Designing a minibinder against an ASCH domain-containing protein

We start from an 87-residue helical minibinder that rests against an ASCH domain-containing protein from the Terrabacteria group. Nothing here is measured in a laboratory: all structures are computed, and each effect is judged from a model's assessment of the interface.

Target: MSVRQPWAYAILRLGKDVENRANRKGQDAARKQFAHTGPLLIHASTRTAGPEAWREIERLAPGHPLPALGGSDPATQLGAVIGIVTVHTVHTADACSNSRDDYGYCSRWAQPDAAHLMLTQPRVLAHPIYLPGRLGLWSITDALTLAAISRELA

Starting binder: SKEMKKLLLKAIKVLLKHAGKKVRKVMEKAPFLPLGEVIVRVIKIIEKEIKKASGEEKEKLEEVKTIAQTKPPPFIELLAKVLGLPQ

Here is the predicted structure of the unmutated complex.
């Protein structure tokens, strides 16, 4: 799944445990589009989020200096598989019954009007594997690319 | 690293044989783009050449793709030098 930086960094390094996905047809359409549980590769898009994303991360994870994108940390790269997570459940913001605290949703990272992919067990690849991204939930089918990723995960 | 440079130069020669003009256009823009964008654009060019190729040439191009995917900083750095372009 392709994620824009710095959100991919937040998932892998800052404890961002929810990925928000919207669909023009509404939250249920987003939930159905992103209906997946189990292992999920995090591909960092070549496109980055706007300045609002940096401000929001600073607000939600204060005291964590945000490194420059494309620097020495593999979690800051663009255009690559940079990590893996486990998706344990997917629900809509309207159906979010797990208000655990001050955030009103399942996580402080959760957004209104979205499907919430609940993430656990983030792991960064020491050596990112570069490839073009795609929209939505997508599979890597190239055998050599899969072999390179499997080697990094072993 | 000497063995790495030989591997990279072999891959670059194969790439430029099949797509030198297209690769040059990407590399001319490289100082103005993030490394990941440059690499992804180069990988897209390689993938198009793989679809056109067969036999041994296809296998060589698949090896070039793997190198670009797994060794991007030294690959792009050396590619710019071979083309006589700024980094």
């Amino acid at each position: 799944m392709s994620v824009r930086q710095p959100w991919a960094y937040a998932i892998l390094r800052l404890g961002k445990d929810v990925e928000n996905r919207a669909n023009r047809k509404g939250q249920d359409a987003a939930r159905k589009q992103f209906a997946h549980t189990g292992p999920l590769l995090i591909h960092a898009s070549t496109r980055t989020a706007g300045p609002e994303a940096w401000r929001e991360i600073e607000r939600l994870a204060p005291g964590h200096p945000l490194p420059a994108l494309g620097g020495s940390d593999p979690a800051t790269q663009l255009g690559a598989v940079i990590g893996i997570v486990t998706v344990h459940t997917v629900h809509t913001a309207d159906a979010c019954s797990n208000s655990r605290d001050d955030y009103g949703y399942c996580s402080r990272w959760a957004q209104p009007d979205a499907a919430h992919l609940m993430l656990t067990q983030p792991r960064v690849l020491a050596h990112p594997i570069y490839l073009p991204g795609r929209l939505g939930l997508w599979s890597i089918t190239d055998a050599l690319t899969l072999a390179a990723i499997s080697r990094e995960l072993a | 690293s000497k063995e790495m440079k030989k591997l990279l130069l072999k891959a670059i020669k194969v790439l430029l044989k099949h797509a030198g003009k297209k690769v040059r256009k990407v590399m001319e823009k490289a100082p103005f783009l993030p490394l990941g964008e440059v690499i992804v654009r180069v990988i897209k060019i390689i993938e198009k050449e793989i679809k056109k190729a067969s036999g041994e040439e296809k296998e060589k191009l698949e090896e070039v793709k793997t190198i670009a995917q797994t060794k991007p900083p030294p690959f792009i750095e050396l590619l710019a030098k071979v083309l006589g372009l700024p980094q």

The binder sits mainly on target loops. On its helix 3, Ile39 and Ile43 lie against target Tyr130, while Val40, Ile43 and Lys44 cover target Pro132. Val40 also meets target Gly79 and Thr46, and Glu37 hydrogen-bonds to that threonine. On helix 4, Lys65 forms a salt bridge with target Asp142, and Gln69 hydrogen-bonds to target Thr145 and the Tyr130 backbone. Binder Pro34 touches target Leu78, and binder Pro72 touches Tyr130.

Each mutant is built on the best design so far, called the baseline, and compared with it. Replacements are always in the binder.

1. Were the binder to take on Ile43Met, Lys65His and Thr66Ile, the predicted result would be a large loss of binding. Originally, Ile43 covers target Tyr130 and Pro132, Lys65 pairs with Asp142, and Thr66 grazes Leu144. The mutant cannot be placed reliably, so its contacts are unknown. Histidine, shorter than lysine and mostly uncharged, may be a poor partner for aspartate, but we cannot single it out.

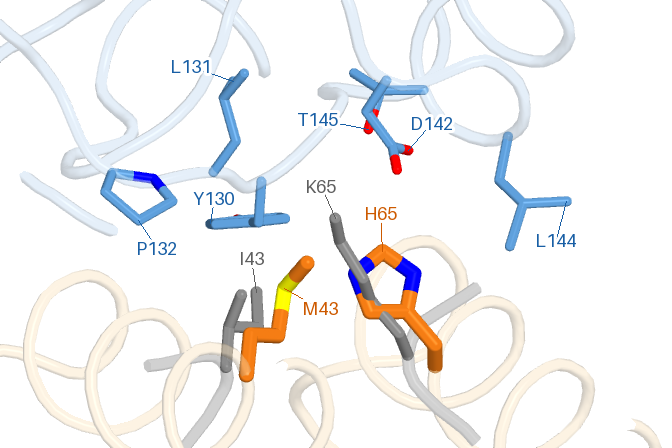
Ile43Met and Lys65His near target Tyr130, Pro132 and Asp142, with old side chains gray, new ones orange and target residues blue. Here and below, any dashes link polar atoms that lie close in one sampled model; the text counts only contacts that most of the models share.

2. If Glu37Leu, Val40Ala, Lys65Leu and Ala68Pro are introduced, the computed verdict is severe impairment. Leu37 touches target Thr46 without a hydrogen bond, the small Ala40 loses Gly79 and Pro132, and Leu65 cannot form the salt bridge. The binder shifts, bringing Pro68 onto target Leu144 and Ala148 and Leu35 onto Tyr130. These gains apparently do not repay the losses, which include Ile43's contact with Tyr130.

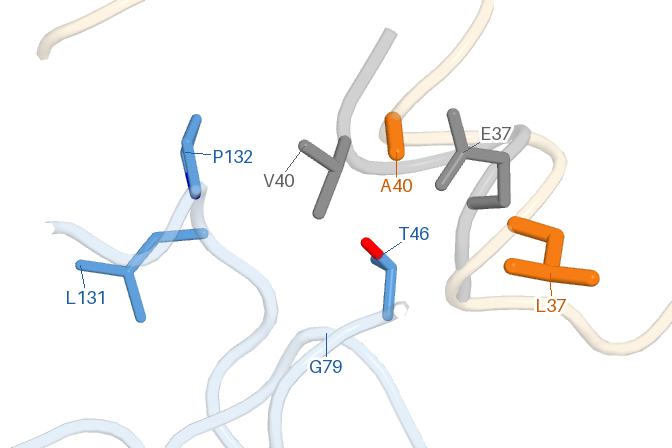
Val40Ala and Glu37Leu with target Thr46, Gly79 and Pro132.

3. The binder is changed by Glu37Arg, and what follows in the model is enhanced binding. This helix 3 residue still hydrogen-bonds to target Thr46, but now to its backbone, and it also lies against the threonine. Arginine's long side chain, tipped with hydrogen-bond donors, plausibly suits both jobs. Arg37 enters the baseline.

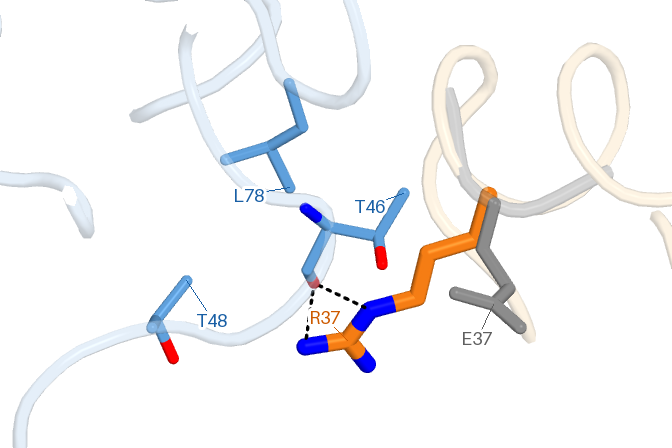
Glu37Arg beside target Thr46, Thr48 and Leu78.

4. The predicted affinity conferred by Lys65Arg exceeds that of the baseline. Both residues make a salt bridge from helix 4 to target Asp142. Arginine's flat guanidinium group may meet the carboxylate more favorably, although the contacts show no difference. Arg65 is carried forward.

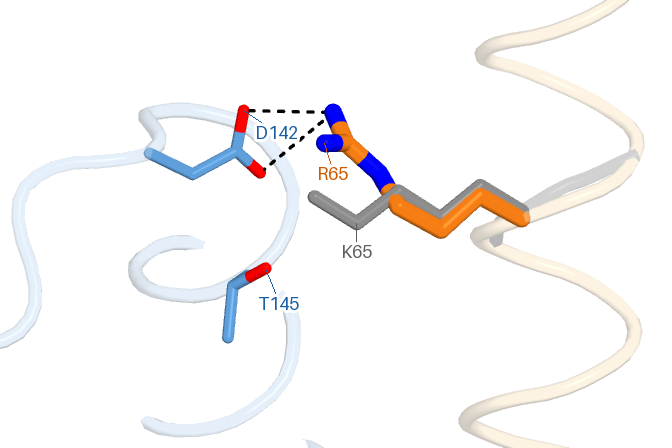
Lys65Arg with target Asp142 and Thr145.

5. A mutant with Leu8Phe, Ala11Gly and Pro72Gly is set against the baseline, and its modelled binding is superior. Positions 8 and 11, in helix 1, stay clear of the target. In helix 5, Gly72 only brushes target Tyr130, while neighboring Pro73 now settles against it. Glycine's flexibility may permit this handover, but the credit belongs to the group, and all three are kept.

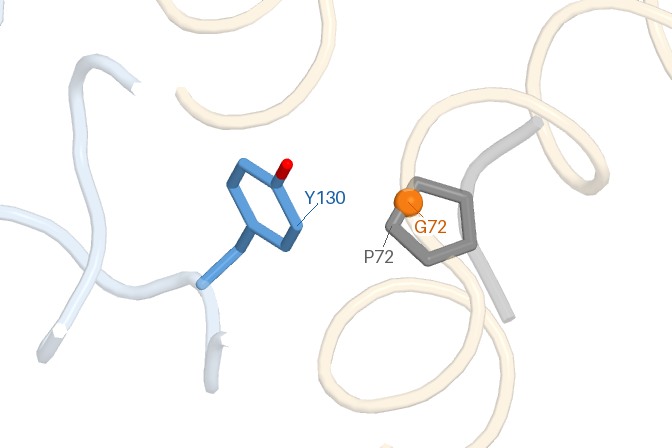
Pro72Gly next to target Tyr130.

6. Checked in silico, Met27Ile, Val40Asn and Gln69Ile look like a major downgrade. Position 27, in helix 2, is off the interface. Asn40 gains a hydrogen bond to the target Gly79 backbone but loses Thr46. Ile69 keeps the main-chain bond to target Tyr130, yet its hydrocarbon side chain cannot reproduce glutamine's bonds to Tyr130 and Thr145, a plausible source of the loss.

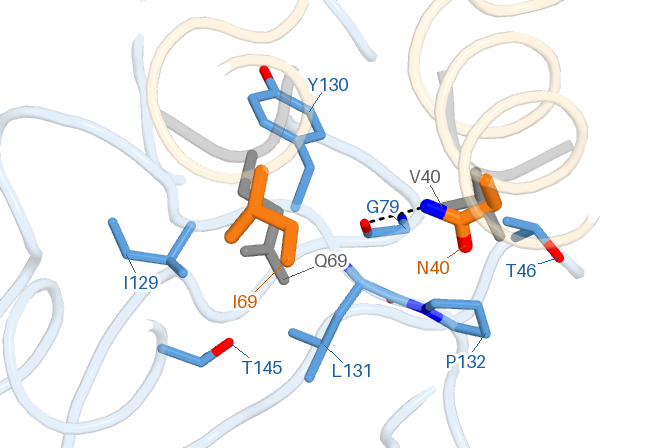
Val40Asn and Gln69Ile among target Thr46, Gly79, Tyr130, Pro132 and Thr145.

7. With Pro34Leu, Val40Leu and Gln69Asn, the expected result would be a steep loss of binding. Leu34 touches target Leu78 as proline does, and Leu40 extends its contacts to Tyr130 and Leu131. Asn69, one carbon shorter than glutamine, keeps the bonds to the Tyr130 backbone but neither packs against that residue nor bonds to Thr145. Reach may therefore matter at 69, though crowding at 40 could also contribute.

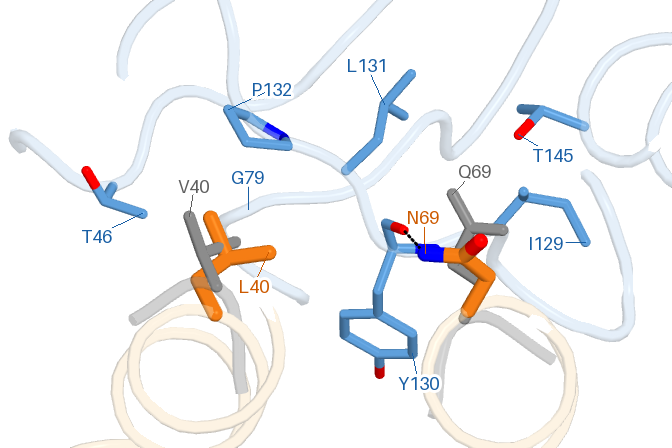
Val40Leu and Gln69Asn with target Tyr130, Leu131, Pro132 and Thr145.

8. If Lys5Glu, Glu47Met, Arg65Lys and Ala68Val are introduced, the predicted verdict is improvement. On helix 3, Met47 lies against target Pro132, which glutamate only skims, and a nonpolar side chain plausibly suits that ring better. Lys65 preserves the Asp142 salt bridge, Val68 remains marginal to Tyr130, and Glu5 is away from the target. Binder Glu62 now sits near the like-charged Asp142. All four replacements join the baseline, without showing that lysine itself beats arginine.

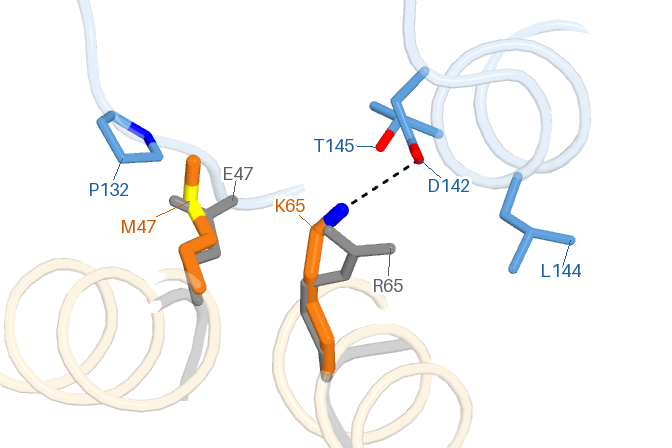
Arg65Lys and Glu47Met with target Asp142 and Pro132.

9. The binder is changed by Ile43Trp, and computed binding is greatly impaired. Tryptophan keeps target Pro132 but loses Tyr130. Met47 also leaves Pro132, and Gln69 stops packing against Tyr130. The large indole probably does not fit here and disturbs its neighbors.

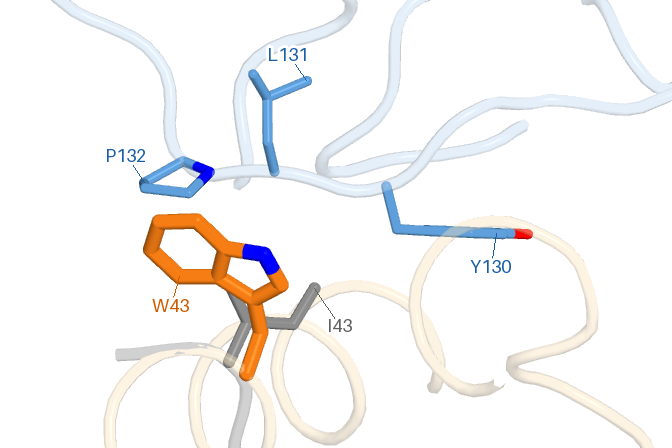
Ile43Trp against target Tyr130, Leu131 and Pro132.

10. The modelled affinity conferred by Ile43Glu trails that of the baseline. Glutamate touches target Leu131 in place of Tyr130 and Pro132. Gln69 leans onto Thr145, losing its side-chain bond and packing with Tyr130. Together with the tryptophan result, this suggests that position 43 needs both nonpolar character and moderate size.

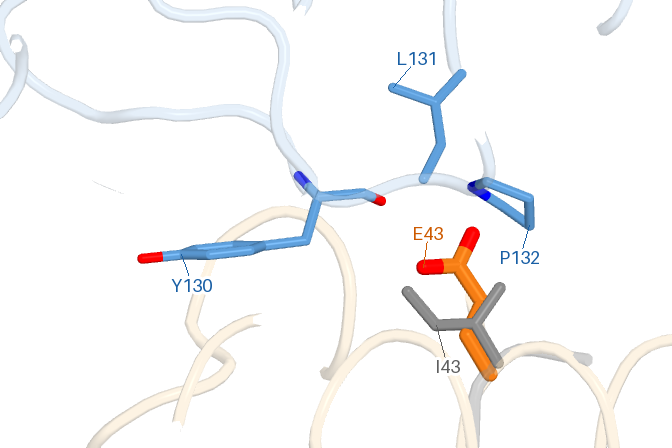
Ile43Glu beside target Tyr130, Leu131 and Pro132.

11. Set against the baseline, the Lys44Pro mutant is predicted to bind far more weakly. Position 44 still touches target Pro132, but Ile43 and Met47 no longer do, and Glu62 moves onto target Leu144. Proline lacks the amide hydrogen a helix needs, so it probably distorts helix 3.

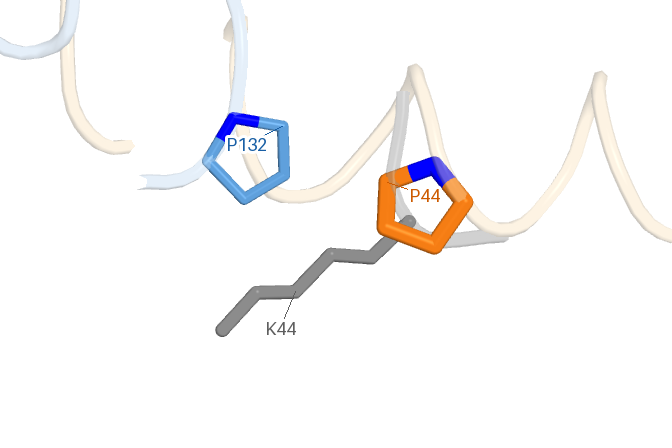
Lys44Pro at target Pro132.

12. In silico, Gly36Ala, Gln69Ile and Pro73Ala look like a heavy downgrade. Ala36, in helix 3, presses on target Leu78, which glycine only grazes, and Pro34 loses that contact. Ala73 lets go of Tyr130. Ile69 lies against target Ile129, Tyr130 and Thr145 but again lacks side-chain hydrogen bonds. Any of these changes could be responsible.

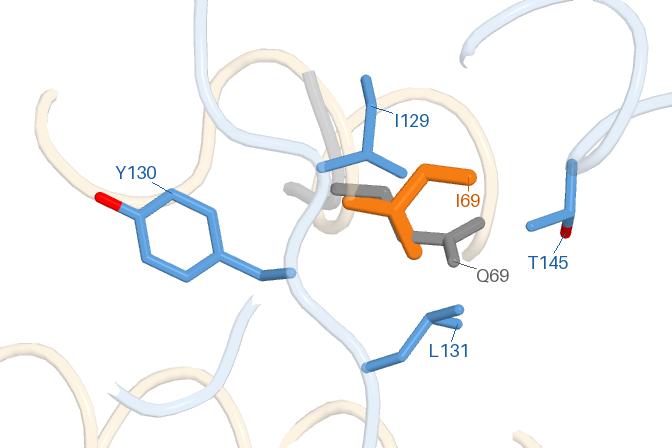
Gln69Ile among target Ile129, Tyr130 and Thr145.

13. Were the binder to take on Ile43Val, Met47Phe, Lys65Leu and Gln69Lys, predicted binding would fall sharply. Val43 and Phe47 both touch target Pro132, but the shorter valine misses Tyr130. Leu65 gives up the Asp142 salt bridge, which Lys69 takes over. Lys69 still bonds to Thr145 but retains only the main-chain link to Tyr130. The weakened hold on that tyrosine is one likely cause.

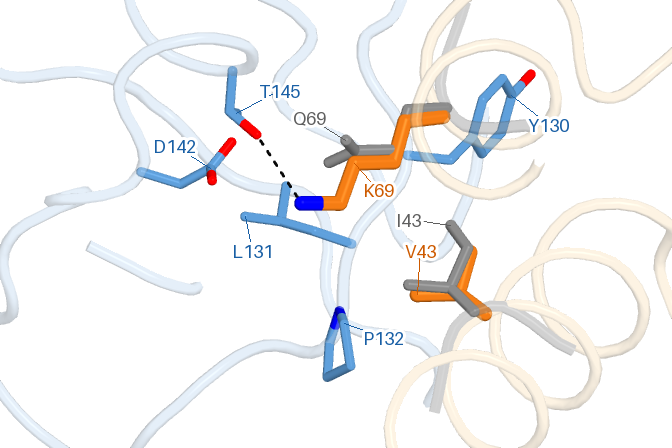
Gln69Lys and Ile43Val with target Tyr130, Pro132, Asp142 and Thr145.

14. If Met47Phe is introduced alone, the computed verdict is impairment. This time Phe47 makes no lasting target contact, Ile43 loses Pro132, and Gln69 no longer packs against Tyr130. A rigid ring seems harder to accommodate here than flexible methionine.

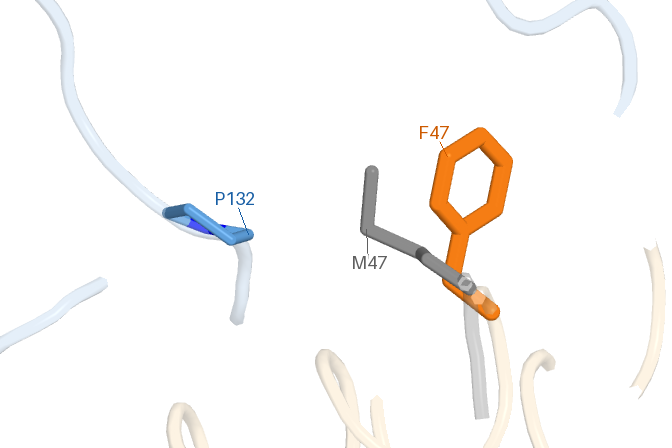
Met47Phe near target Pro132.

15. The binder is changed by Glu62Tyr, with essentially no net effect on predicted binding. The replacement removes a helix 4 negative charge near target Asp142 and adds contact with Leu144. Both sound helpful, so the contacts do not explain the tie. The baseline keeps Glu62.

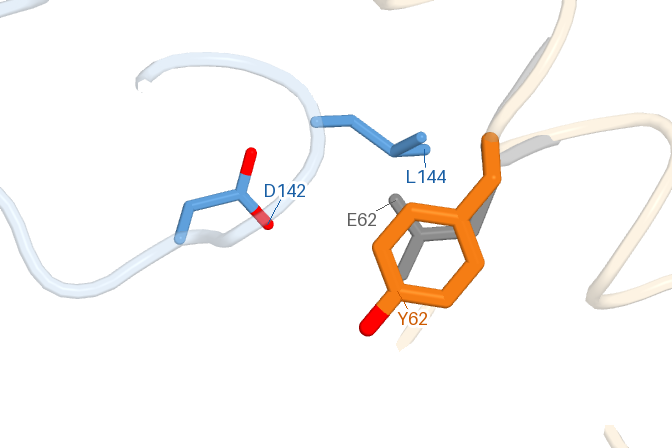
Glu62Tyr with target Asp142 and Leu144.

The best design is mutant 8, which has a confidently modelled interface and is predicted to bind far better than the start. It carries Lys5Glu, Leu8Phe, Ala11Gly, Glu37Arg, Glu47Met, Ala68Val and Pro72Gly, with position 65 back at lysine.

Final binder: SKEMEKLFLKGIKVLLKHAGKKVRKVMEKAPFLPLGRVIVRVIKIIMKEIKKASGEEKEKLEEVKTIVQTKGPPFIELLAKVLGLPQ

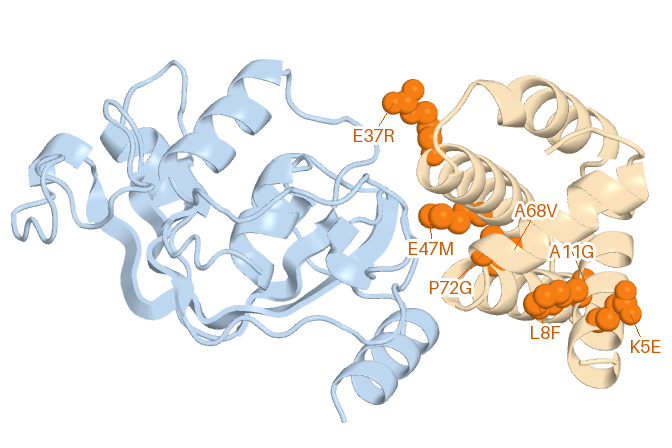
The whole final complex, with the target pale blue, the binder pale orange and side chains that differ from the start as orange spheres.

For this target, the predictions favor covering Tyr130 and Pro132 with moderately sized nonpolar side chains: binder Ile39, Val40, Ile43 and Met47, supported by Pro73. Around that core they favor arginine at 37 for the target Thr46 backbone, arginine or lysine at 65 for Asp142, and glutamine at 69 to span Tyr130 and Thr145. The cases for Val40 and Gln69 rest on combined replacements and are less certain. The predictions argue against tryptophan or glutamate at 43, phenylalanine at 47 and proline at 44, and against seeking new contacts at the expense of the hold on Tyr130 and Pro132.